Client: The target is a bacterial glycosyltransferase family 1 protein: MKETIRSCAPAFNTRRMVKEYTTRYYVPAIQQDARMEQNHYQQARELAAWENKVRRAWPGLGLYVAGRRDGHFELGAELDIRAWVRDDSLHPEDIHVDLVYGQADSAADSQVIPQHTLPMTYTKREQDGAYRYDIHLELAESGTLAYGVRVLPEHPDLTNVYNLGLVRWA

The starting minibinder is: DEVHRFSTQMKNGSVSLTLYEDKNGIARLRVTTIDKNGKQKTKTMEKPPGFDPSQMEEYAKKYQQ

In silico complex, binder last:
Amino acid sequence: MKETIRSCAPAFNTRRMVKEYTTRYYVPAIQQDARMEQNHYQQARELAAWENKVRRAWPGLGLYVAGRRDGHFELGAELDIRAWVRDDSLHPEDIHVDLVYGQADSAADSQVIPQHTLPMTYTKREQDGAYRYDIHLELAESGTLAYGVRVLPEHPDLTNVYNLGLVRWA
Amino acid sequence: DEVHRFSTQMKNGSVSLTLYEDKNGIARLRVTTIDKNGKQKTKTMEKPPGFDPSQMEEYAKKYQQ
């Protein structure tokens, strides 16, 4: 009988079953959520600390670039570009270095249309502490070309590097 | 000939140096400053005697004050 169960058995058994269900299934889930929340918090703190390091260091970042001058290139011409990044606090794992190049519209006299972005390779640390990056490529196009080199921040947990708003061009 | 470029931050923006040879074969040093508002100023001079690419960072320090 429903009311007899409620007055004696349901009050006692219902409280016990709800408590047992809550304890049996709920406590492990609560503990799992707390661990996931703690790990998530720790990852966010570590990323924020890294972002603060990068922001503090960026003004002192020096970018040096050497390579062939812009101009007319024949098909198959070789492009050998070197870059050096110097910073007191940043290391190669904190940054990404790209070669960016494209046709310079000589008829318009003022336009470079970036058509290619290629990563440059970290090759060594110089004796003065600069990190050297290189790229060598054989051009698959001819024309009037211009190029630049950029440095961007880099972190494994950073899903959109542009969110920091930091870049250095040379 | 190769072009040598250096860039870094200055007090109110950025500074870029370009060491290159012009169309007449004259070695030039170009200094470009870009302020926080994006205003650009450029000065081009003949390369100072004895100046080489390794001096570009030290030269740029004049603009970091």

Where do they meet?

Consultant: The binder's first strand pairs with a target strand, with binder V3, R5 and S7 hydrogen bonding to the backbone of target G67, V65 and L63. The binder's helix lies against target Y64 and R86. All structures and binding changes here come from computer predictions, with nothing measured experimentally.

Client: What does R5->D/S7->Y do?

Consultant: It brings a large predicted loss. Binder R5 forms a salt bridge with target D70 and hydrogen bonds to the Y147 backbone, while S7 bonds to the W169 backbone. With the charge reversed and the serine enlarged, the binder docks differently: D5 pairs with target R150, and Y7 lies against V100 and W169. Both positions give up their strand pairing.

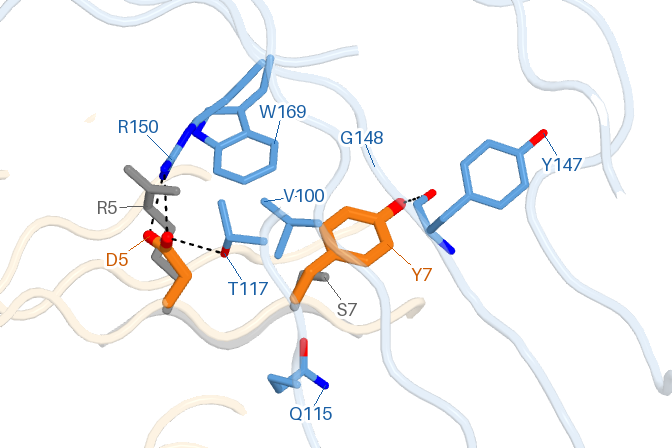
R5->D/S7->Y near target R150 and W169, with old side chains gray, new ones orange and target residues blue. The close-ups each come from a single predicted structure, whose polar contacts are dashed; the discussion ignores those that don't recur across predictions.

Client: And D1->R/R5->M?

Consultant: A loss is predicted. Binder position 1 only grazes target R69 either way. M5 keeps the backbone bond to target V65 but cannot make arginine's bonds to D70 and Y147, which is the likelier cause.

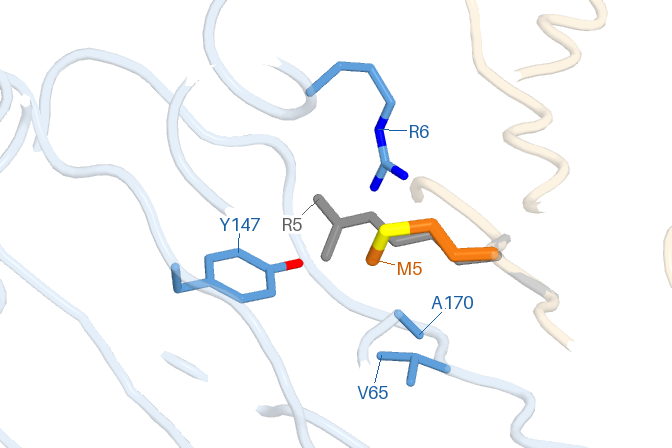
R5->M with target V65, Y147 and A170.

Client: How about R5->Y alone?

Consultant: The predicted loss is large, and no reliable binding arrangement emerges. This isolates binder position 5: a neutral ring apparently cannot stand in for a long, positive side chain reaching target D70.

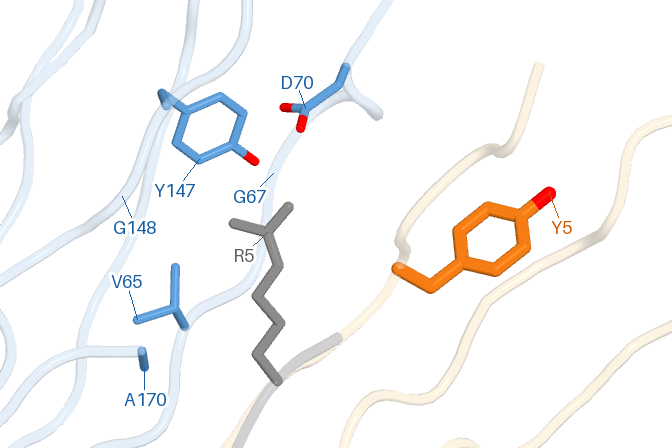
R5->Y overlaid on the starting pose, with target V65, D70 and Y147.

Client: What about R5->L/F6->L?

Consultant: Another large predicted loss, with the binder's placement uncertain. Besides removing the arginine, it takes away the F6 ring that rests on target G62, L63 and Y64. Their separate costs are unknown.

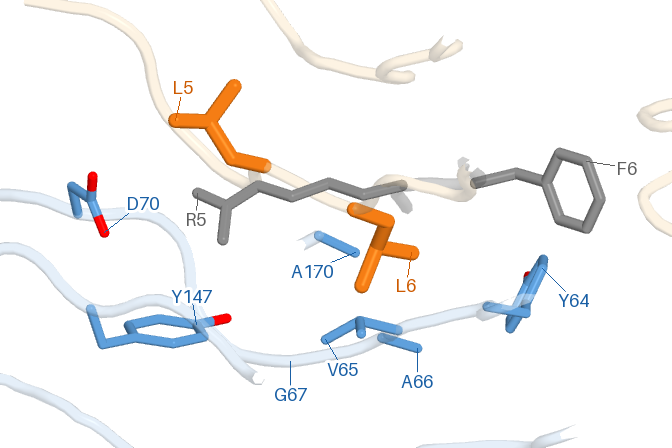
R5->L/F6->L overlaid on the starting pose, with target Y64, V65 and D70.

Client: And Q9->D/P48->S?

Consultant: Predicted binding is essentially unchanged. Binder D9 keeps glutamine's contact with target P59 and adds a salt bridge to R168, while position 48, in a binder loop, makes no lasting target contact. The starting sequence remains the working design.

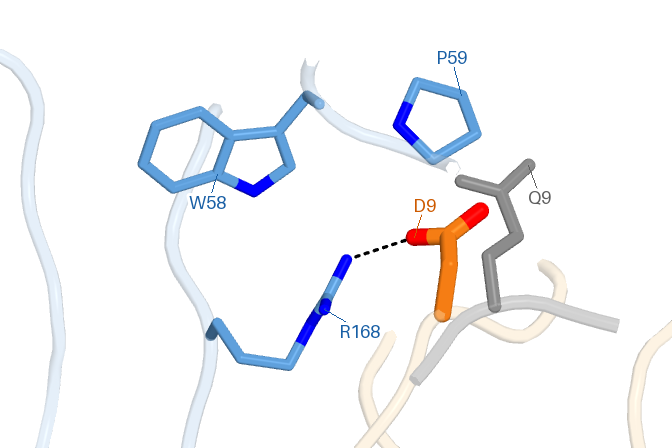
Q9->D with target W58, P59 and R168.

Client: What happens with H4->I/M10->L?

Consultant: They give a predicted gain and enter the working design. Binder H4 touches and hydrogen bonds to target Y64, whereas I4 only brushes V65 and A66. Y64 trades its contact with binder P53 for a hydrogen bond with the E57 backbone. Position 10 has no steady target contact. Isoleucine's preference for strands may help, but neither replacement is isolated.

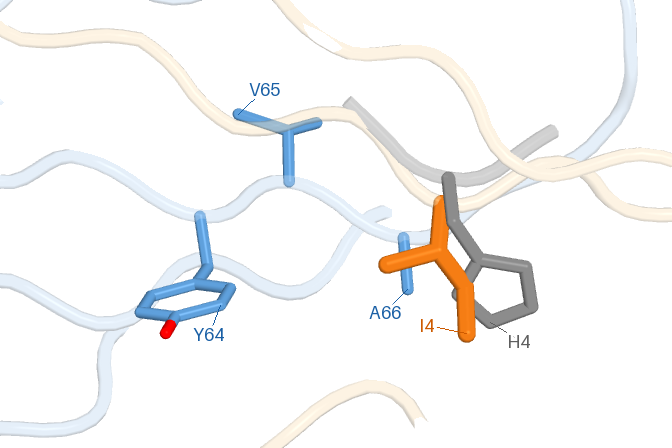
H4->I with target Y64, V65 and A66.

Client: From there, I4->H/Q9->M?

Consultant: That design shows a large predicted loss. The restored histidine sits against target A66, and the bond between binder E57 and target Y64 disappears. M9 touches target P59 and R168 but offers the arginine no polar partner. Either replacement could be responsible.

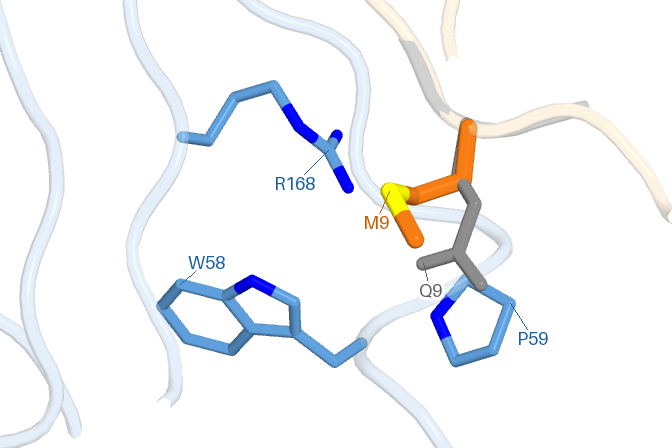
Q9->M with target W58, P59 and R168.

Client: And Q9->D by itself?

Consultant: This is a predicted gain, so D9 joins the working design. Its carboxylate pairs with target R168, and the binder shifts so that S7 also hydrogen bonds to R168 and touches A170. The earlier neutral result included P48->S and lacked I4 and L10, so context seems to matter.

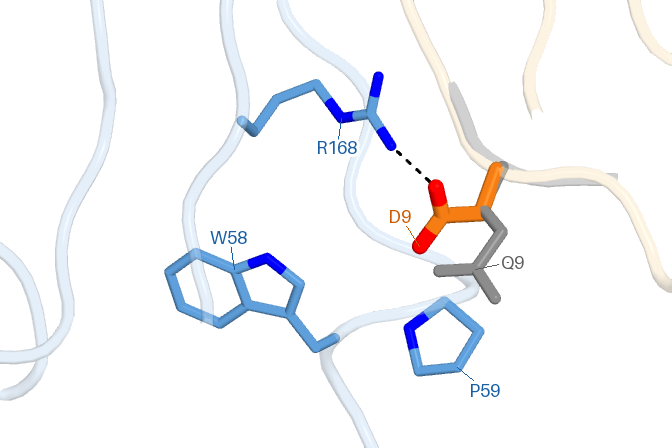
Q9->D beside target P59 and R168.

Client: What does S7->A/K62->L do?

Consultant: The prediction is a large loss. Binder A7 still pairs with target L63, but without the hydroxyl the bonds to R168 and W169 vanish, and the binder shifts. That probably explains it, although helix position 62, which has no steady target contact, could affect the fold.

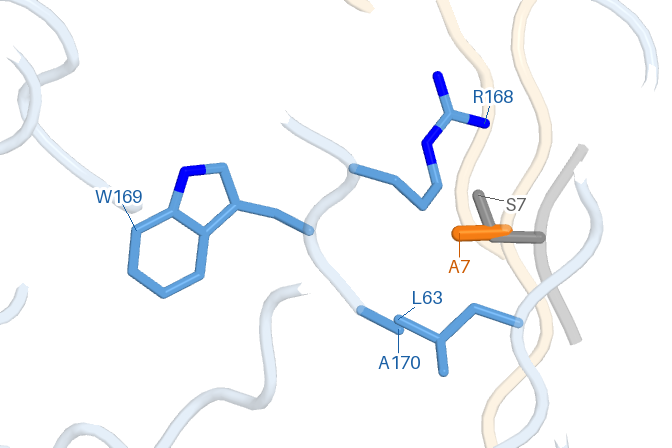
S7->A with target L63, R168, W169 and A170.

Client: How does V3->D/A60->K fare?

Consultant: It suffers a large predicted loss, leaving no trustworthy complex. Binder V3 pairs with target G67 and leans on R69, while A60 in the helix makes no lasting contact. Aspartate is a poor strand former and might disturb the pairing, but the lysine could also contribute.

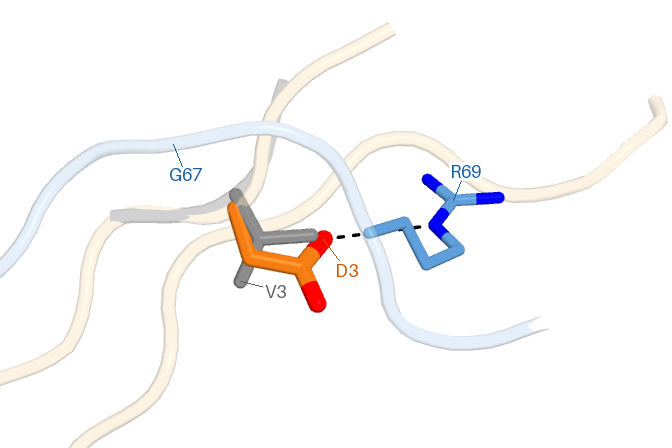
V3->D with target G67 and R69.

Client: And V3->M?

Consultant: Here a loss is predicted. M3 keeps valine's contacts and reaches target Y147, and binder Y20 meets target R69, but binder F6 loses contact with target L63. The longer side chain may unsettle packing further along the strand.

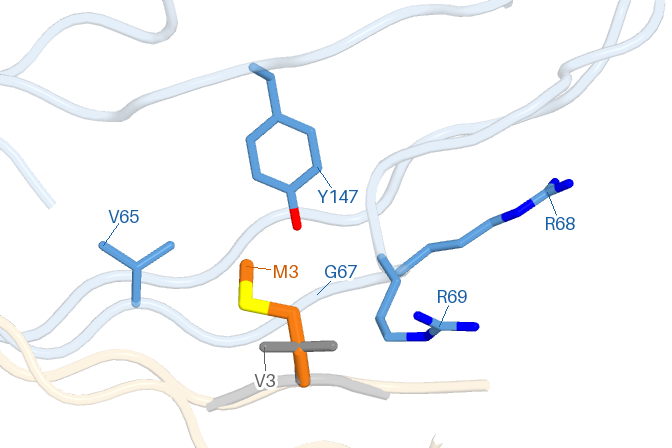
V3->M with target G67, R69 and Y147.

Client: What about R5->V/S7->H?

Consultant: The result is a large predicted loss. Both backbone bonds survive, with V5 touching target A170 and H7 touching R168, but the side-chain bonds to D70, Y147, R168 and W169 are gone. Strand pairing alone appears insufficient.

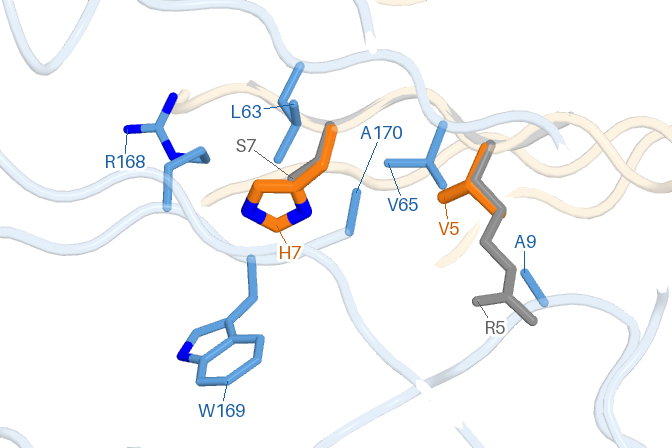
R5->V/S7->H with target V65, R168, W169 and A170.

Client: And V3->E/T44->I?

Consultant: A predicted gain makes this the working design. Binder E3 keeps the bond to target G67 and the packing on R69, and binder R5 now also rests against target Y147. Glutamate may suit the positive R69, though no salt bridge appears. I44 has no steady target contact and might stabilize the binder's fourth strand, so the credit is unresolved.

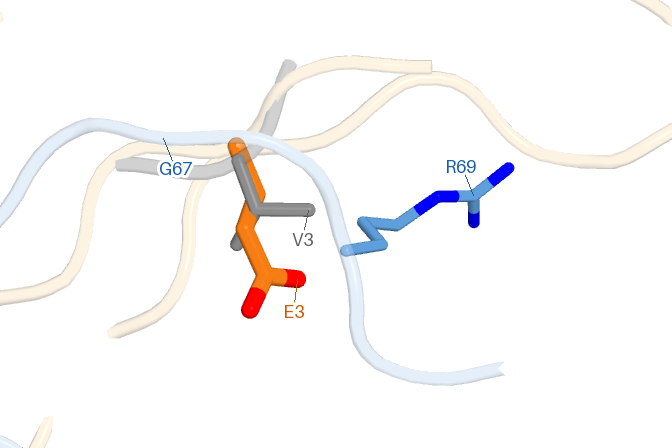
V3->E with target G67 and R69.

Client: What follows from E2->M/E57->L?

Consultant: A large loss is predicted. In the working design, binder E2 and E57 form salt bridges with target R82 and R86. M2 merely lies against target G67 and R68, and L57 hardly reaches Y64, losing that backbone bond. Binder F6 also leaves target L63. Nonpolar side chains seem poor partners for these arginines.

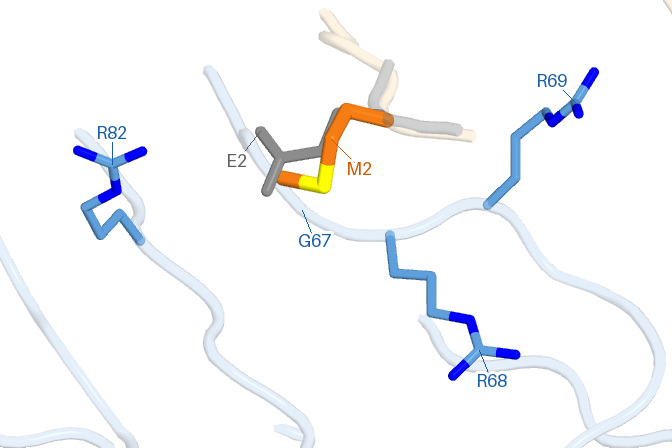
E2->M with target G67, R68 and R82.

Client: How about E3->V/D9->M?

Consultant: That produces a large predicted loss. V3 makes the same contacts as E3, and M9 still touches target P59, but target R168 loses both its salt bridge and its bond with binder S7. Binder R5 also stops packing on target Y147. The missing aspartate is a plausible cause, though both positions change.

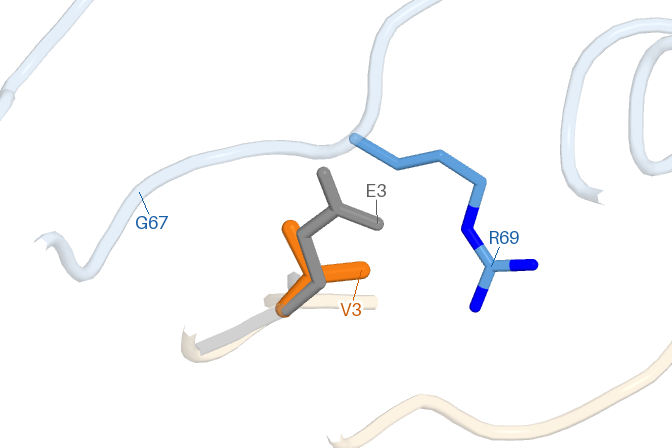
E3->V with target G67 and R69.

Client: And S7->E/E57->H?

Consultant: It comes out as a large predicted loss. Binder E7 touches target W169 but makes none of serine's hydrogen bonds, and H57 meets target G60 instead of Y64 and R86. The binder shifts, and F6, T8 and D9 lose contacts too. Glutamate may be too long for serine's spot, while histidine lacks the negative charge for R86.

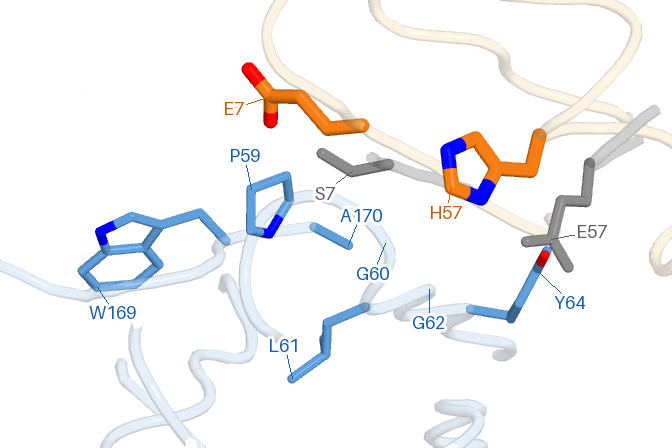
S7->E/E57->H with target G60, Y64 and W169.

Client: Which design is best overall?

Consultant: The one carrying V3->E/H4->I/Q9->D/M10->L/T44->I, a large predicted gain over the start with a confidently modelled interface: DEEIRFSTDLKNGSVSLTLYEDKNGIARLRVTTIDKNGKQKTKIMEKPPGFDPSQMEEYAKKYQQ

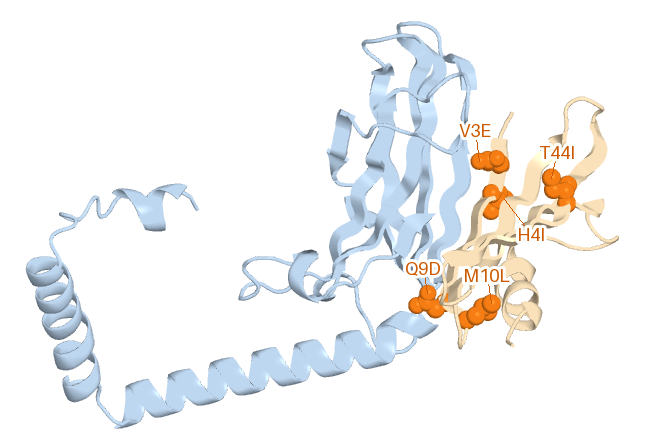
The final complex, with the target pale blue, the binder pale orange and side chains that differ from the start as orange spheres.

Client: So what does this target want from a binder?

Consultant: The predictions favor a strand paired along target L63, V65 and G67, with side chains matching the surrounding charges. On the binder, that means arginine at 5 for target D70 and Y147, a small hydroxyl at 7 for R168 and W169, and aspartate at 9 for R168. Glutamates at 2 and 57 meet target R82 and R86, and F6 covers G62 through Y64, though these three are only tested alongside other replacements. E3 with I44, and I4 with L10, are favored as pairs.

The predictions argue against replacing R5 or S7, putting methionine at 3 or 9, or trading salt bridges for nonpolar contact. Charge alone is no guarantee either: the designs with D3 or E7 show large predicted losses despite the target arginines nearby.